Nanobody variants against a hemerythrin-like domain-containing protein

Our target was a hemerythrin-like domain-containing protein from Pseudomonadota.

Target sequence: MMRPDDSRRSHEAIRAAAYALRDCVRAGPPLTDLGRLRMNLANAVREHLPTQQGWNKEARGYFADQMPTYERIMEEDRELRLRYSDHIRRWSSNAIASNVPAYAADVATLVERLDRYLRSLEHELYKPMHQAGIEA

Starting nanobody, numbered sequentially along the chain: EVQVVESGGGLVQPGGSLRLSCAASGFSSFSSIELMGWYRQAPGNQHERVAIIYSGGNTRYPDSVKGRFTISRDNAKNTGYLQMNSLKSEDTAVYYCAALDESINPLAYWGQGTQVTVSS

In silico complex, binder last:
Amino acid sequence: MMRPDDSRRSHEAIRAAAYALRDCVRAGPPLTDLGRLRMNLANAVREHLPTQQGWNKEARGYFADQMPTYERIMEEDRELRLRYSDHIRRWSSNAIASNVPAYAADVATLVERLDRYLRSLEHELYKPMHQAGIEA
Amino acid sequence: EVQVVESGGGLVQPGGSLRLSCAASGFSSFSSIELMGWYRQAPGNQHERVAIIYSGGNTRYPDSVKGRFTISRDNAKNTGYLQMNSLKSEDTAVYYCAALDESINPLAYWGQGTQVTVSS
């Protein structure tokens, strides 16, 4: 069973990497440390995403009577994974240098969607699952 | 090698139709692909999602193409399709296929793109 501290630490790590990248591009050129910040986010995704998917599968059993909510959140998960994968494919170093404002806008959108998804997990999936486990 | 390859692009007049294909290979199985999607990008525009189909058959479309585009999957041929009808000049773009299979990679695989040009 997923523990609340494990999911909180995972989400804190993902957010920290995402916010650092967003803050860098929001500040604008010279985009100091951009390569390291992009790698940090990729590493956080690689480190935490498979564990997150396992927790989401575990949570499914707690939502038999609320399957539309569970299915909506899983749809958001898949769409976010698609968006991040597309982001990586589109934004080489050369592409970024050619259009920094478009890159910054795409990063802002990605971070906003990530934040919203993590909040949905925390409040609509994990918190109810934890409460159900306490009451059992 | 895991990959998806688009085909079927070309030049078509306004009001015409095209069917794009997305051949998937190297995946664990075609049915393990949770989601296939089509995206497009025109010069100077942001990358836009135009269709998604989930393994269960549910689909999603933005308003810009709803009613004109239909995404489908043929599990026997390991291929996804995008049927595009009533094409307009604003549909001119490079179209990209994506496939997501978390059993082999939590991130999606993308094709190289196929050009669709709608011009008289």

Every structure and binding effect described here was computed, and none was measured.

Round 1. We began with E to D at position 34, in the binder's CDR1, where the glutamate only grazed target R78. For this mutation, predicted binding held about steady, and the starting design remained the incumbent. The aspartate also grazed R78, while binder E102 gained a salt bridge to that arginine. Shortening an acid with so little contact probably changed little.

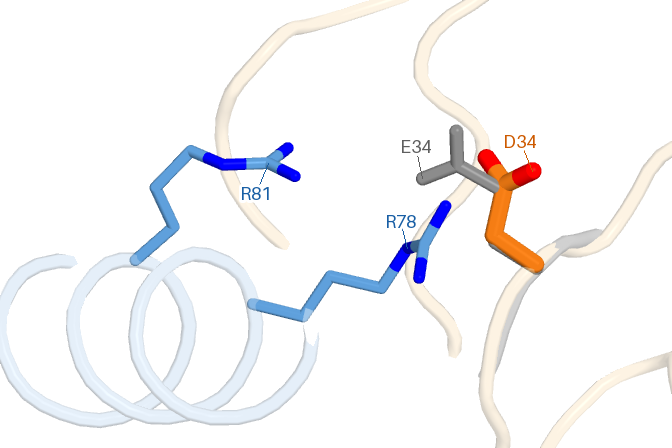
E to D at position 34, with the old side chain gray, the new one orange, and target R78 and R81 blue. These views use one predicted model apiece and draw its polar contacts as dashes; the text goes by what most predictions agree on, which may be fewer bonds.

Round 2. Next came L to I at position 107, in CDR3, where the leucine rested against target Y84. The bottom line was poorer predicted binding, so leucine stayed. The variant could not be placed reliably on the target, leaving no contacts to inspect. Isoleucine branches closer to the backbone, which may have suited this spot less well.

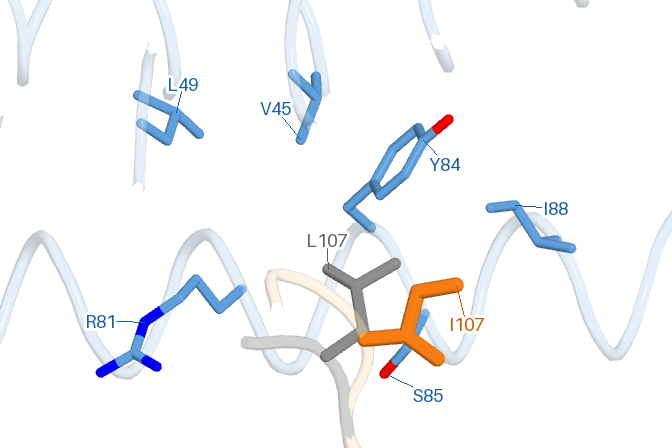
L to I at position 107, among target residues including L49, Y84 and I88.

Round 3. Two CDR2 mutations came together, I to Y at position 52 and Y to F at position 54. The isoleucine had touched target E79, and the tyrosine target E75 and R78. The pair greatly improved predicted binding and gave us a new incumbent. Binder Y52 reached target L82 as well as E79, while F54 kept its predecessor's partners. Binder Y39 settled against target D86, and binder R49 lost its salt bridge to target E79. Aromatic rings plausibly covered L82 and the carbon stems of the charged residues well, though neither mutation can take the credit alone.

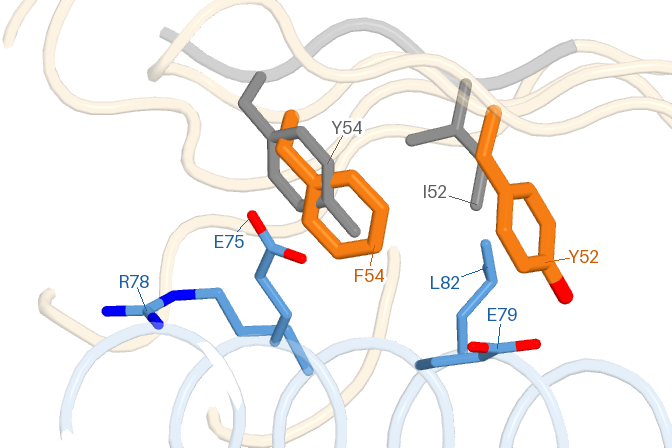
I to Y at position 52 and Y to F at position 54, with target E75, R78, E79 and L82.

Round 4. Y to R at position 52 then replaced the ring lying against target E79 and L82. Bearing this substitution, the binder was predicted to bind far less strongly, and tyrosine was kept. No dependable bound structure emerged. You might expect arginine to pair with E79, but losing the ring's broad surface probably mattered more.

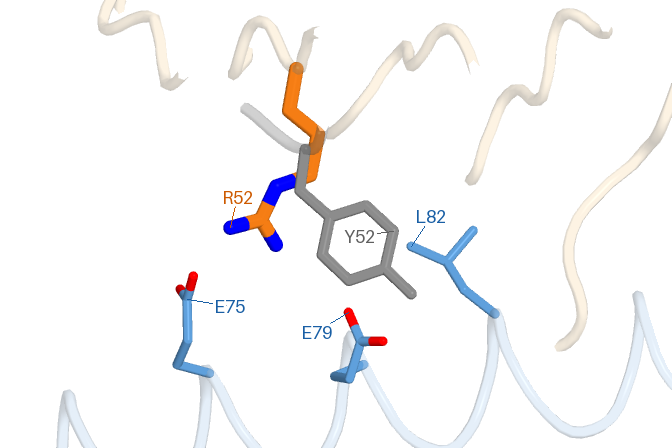
Y to R at position 52, with target E75, E79 and L82.

Round 5. Back in CDR3, A to K at position 108 changed a residue whose backbone hydrogen-bonded to target S85. Carrying lysine, the binder was expected to bind far worse than the incumbent, so alanine stayed. Its placement was uncertain, but with the backbone so near the target helix, there may have been no room for a long, charged side chain.

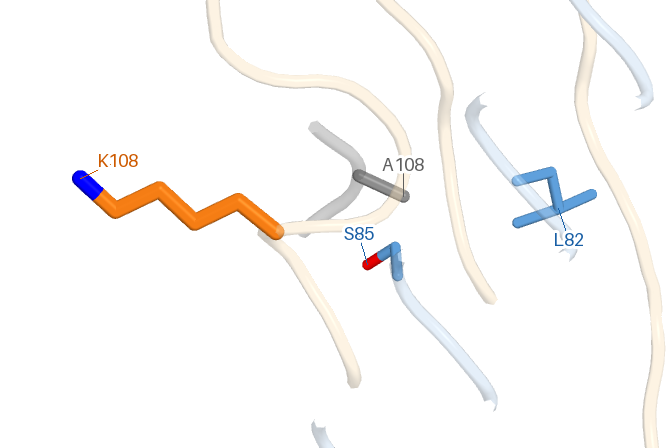
A to K at position 108, laid onto the incumbent's pose, with target L82 and S85.

Round 6. Here E to W at position 102 accompanied A to F at position 108. The glutamate had a backbone hydrogen bond with target Q53 and a salt bridge to target R81, and sat near the like-charged target D77. The alanine's backbone bonded to target S85. Predicted affinity declined steeply from the incumbent, and both mutations were dropped. The modelled complex was too uncertain to read. Lost charge pairing, crowding at 108, or both could have been responsible.

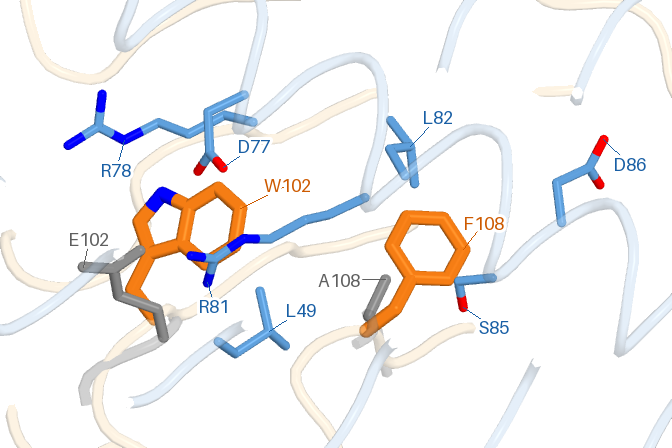
E to W at position 102 and A to F at position 108, laid onto the incumbent's pose near target D77, R81 and S85.

Round 7. G to S at position 56 altered a CDR2 residue with no consistent target contact. For this mutation, predicted binding was higher, and the variant became the incumbent. The serine only brushed target E75, but binder H47 gained a hydrogen bond to target R90, and binder F54 now touched target E79. Serine is less flexible than glycine, so it may have helped indirectly by steadying the loop.

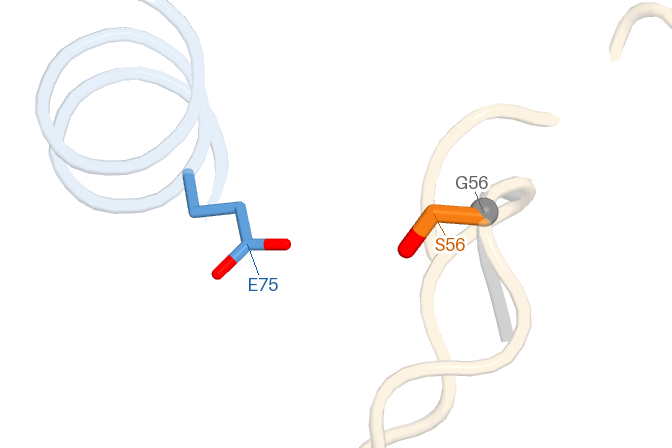
G to S at position 56, with target E75.

Round 8. F to Y at position 54 was paired with R to Y at position 60, also in CDR2. The phenylalanine lay against target E75, R78 and E79, and the arginine formed salt bridges with both glutamates. The bottom line was much poorer predicted binding, and the incumbent stood. No trustworthy arrangement was found. Losing the salt bridges was a plausible cause, although the restored hydroxyl at 54 could have contributed.

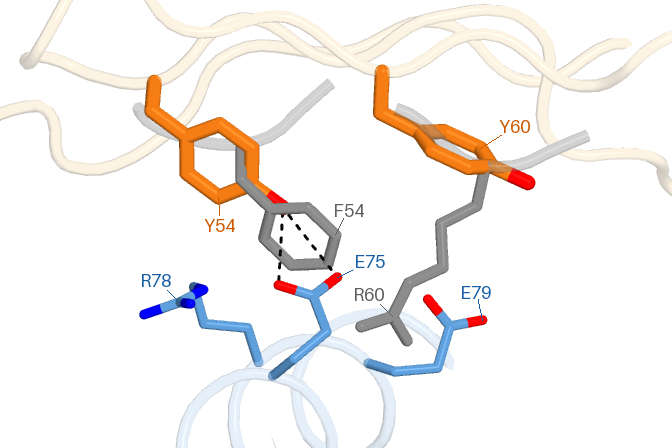
F to Y at position 54 and R to Y at position 60, with target E75, R78 and E79.

Round 9. F to W at position 54 enlarged the ring that covered target E75, R78 and E79. This had essentially no effect on predicted binding, so phenylalanine stayed. The tryptophan leaned on E75 and hydrogen-bonded to its backbone, and binder E34 gained a salt bridge to R78. However, CDR3 lost hydrogen bonds to target Q53 and R81, and binder R49 approached the like-charged target R83. Gains and losses apparently cancelled.

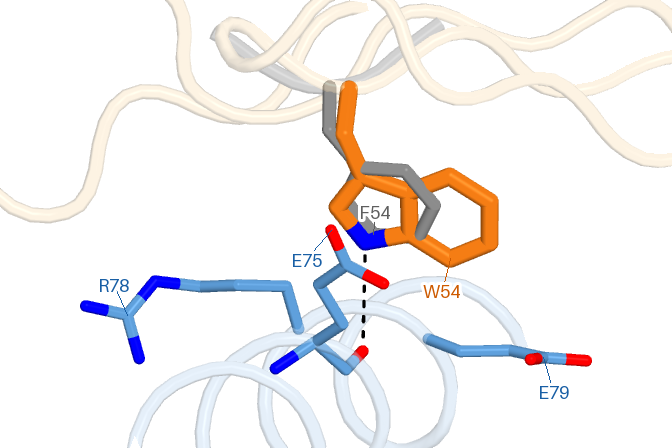
F to W at position 54, with target E75, R78 and E79.

Round 10. L to K at position 35, in CDR1, came with R to I at position 60. The leucine had nestled against target R78 and L82, while the arginine paired with target E75 and E79. Bearing both substitutions, the binder was predicted to bind far less strongly, and neither was kept. Its contacts could not be assigned with confidence. Either putting a positive charge beside R78 or removing one from the glutamates could have been costly.

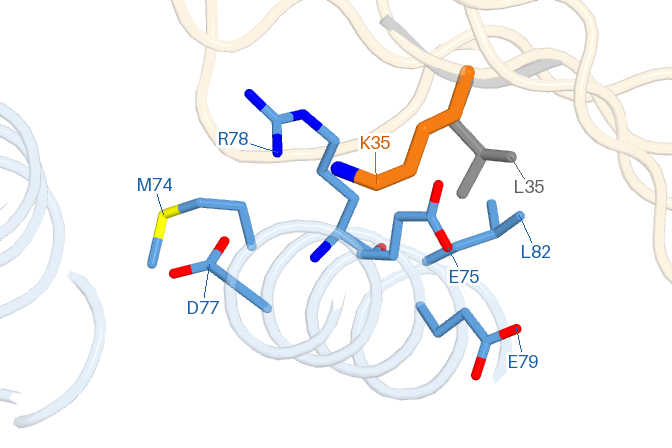
L to K at position 35, laid onto the incumbent's pose near target R78, E79 and L82.

Round 11. Within CDR1, E to S at position 34 joined L to I at position 35. Both old residues touched target R78, and the leucine also met target L82. Carrying the pair, the binder was expected to bind much like the incumbent, which stayed. The new residues kept those partners. Binder E102 lost target Q53 and leaned onto R78, while binder F54 lost target E79. Preserving an aliphatic side chain at 35 probably sufficed, and the charge at 34 seemed dispensable.

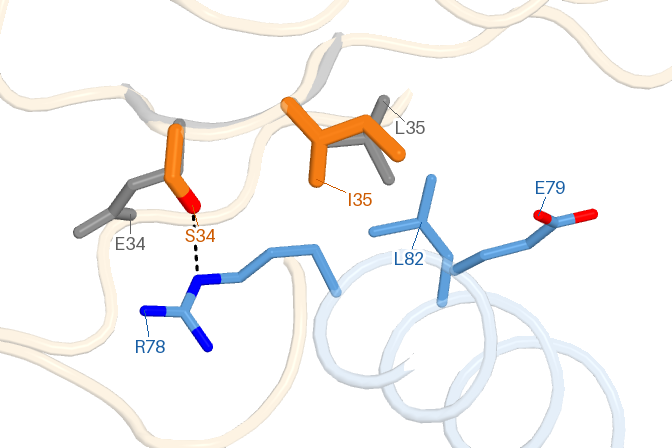
E to S at position 34 and L to I at position 35, with target R78, E79 and L82.

Round 12. F to K at position 54 put a positive side chain where the ring had met target E75, R78 and E79. Predicted affinity fell far below the incumbent's, and the mutation was discarded. The lysine formed a salt bridge with E75 but sat close to the positive R78. Despite new framework contacts, binder L35, N58 and E102 lost interactions with target R78, E75 and Q53, respectively. Repulsion and lost ring packing likely outweighed the new charge pair.

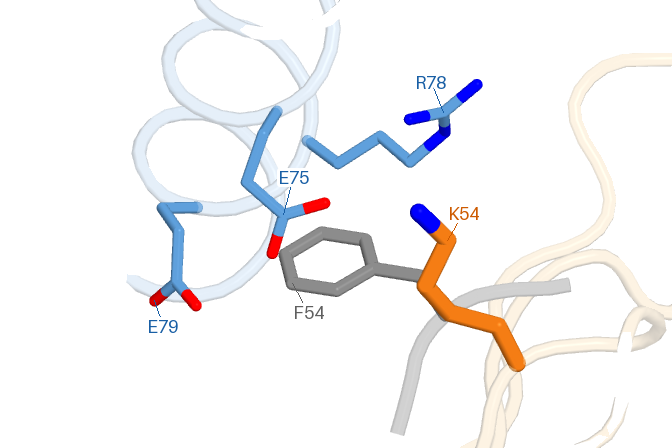
F to K at position 54, with target E75, R78 and E79.

Round 13. L to F at position 35 was combined with F to I at position 54. The leucine had contacted target R78 and L82, and the phenylalanine target E75, R78 and E79. For this pair, predicted binding was lower, and the incumbent held. Binder F35 kept the leucine's partners, but I54 scarcely reached R78. New polar contacts formed elsewhere, while binder Y39 and H47 stopped packing against target D86. Thinner coverage at 54 may explain the decline, though neither mutation was tested alone.

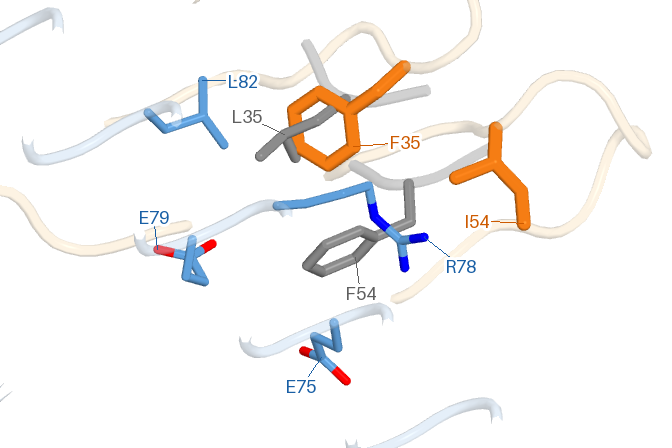
L to F at position 35 and F to I at position 54, with target E75, R78, E79 and L82.

Round 14. A to I at position 98 enlarged a CDR3 residue that only skimmed target L82. The mutation greatly weakened predicted binding and was left behind. Isoleucine did pack against L82, but binder E34 lost its contact with target R78, and binder L35 lost both R78 and L82. The extra bulk seemingly gained its contact by pushing CDR1 away.

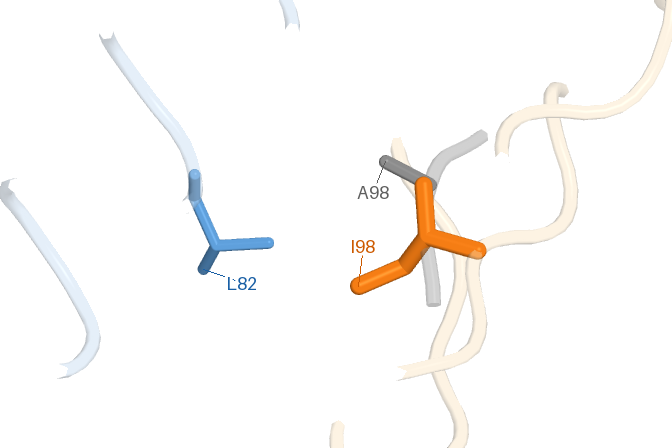
A to I at position 98, with target L82.

Round 15. A to Y at position 98 came with E to Q at position 102. The alanine lightly touched target L82. The glutamate, near target D77, hydrogen-bonded to target Q53 and formed salt bridges with target R78 and R81. The bottom line was much poorer predicted binding, so the incumbent remained. No reliable complex was obtained. Bulk at 98 and lost charge at 102 were both plausible causes.

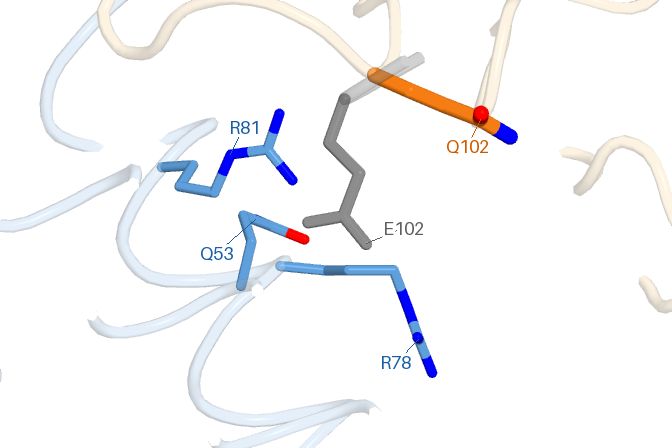
E to Q at position 102, with target Q53, R78 and R81.

The best design overall came from round 7 and carried I to Y at position 52, Y to F at position 54, and G to S at position 56. It was predicted to bind far better than the start, with moderate confidence in its modelled interface.

Final sequence: EVQVVESGGGLVQPGGSLRLSCAASGFSSFSSIELMGWYRQAPGNQHERVAYIFSSGNTRYPDSVKGRFTISRDNAKNTGYLQMNSLKSEDTAVYYCAALDESINPLAYWGQGTQVTVSS

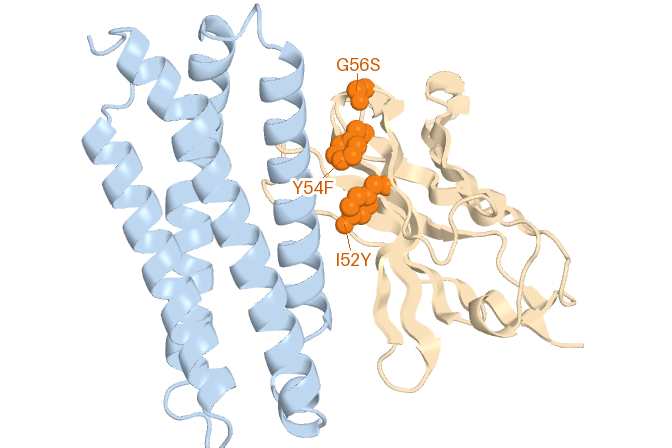
The whole final complex, with the target pale blue, the binder pale orange, and side chains that differ from the start as orange spheres.

So what did this target want? The predictions favored covering its helix from E75 to R90, with binder Y52 against target E79 and L82, F or W at 54 against target E75, and L or I at 35 against target R78 and L82. They preferred serine to glycine at 56. The best design also matched charges, pairing binder R60 with target E75 and E79, and binder E102 with target R78 and R81, though neither binder residue was mutated alone. Binder P106 and L107 covered target L49 and Y84, while framework Y39, H47 and W110, never varied, held the stretch from target L82 to R90.

The predictions also favored keeping alanine at binder positions 98 and 108. They argued against added bulk there, isoleucine at 107, and a positive side chain in place of either CDR2 ring, even with a target glutamate close by.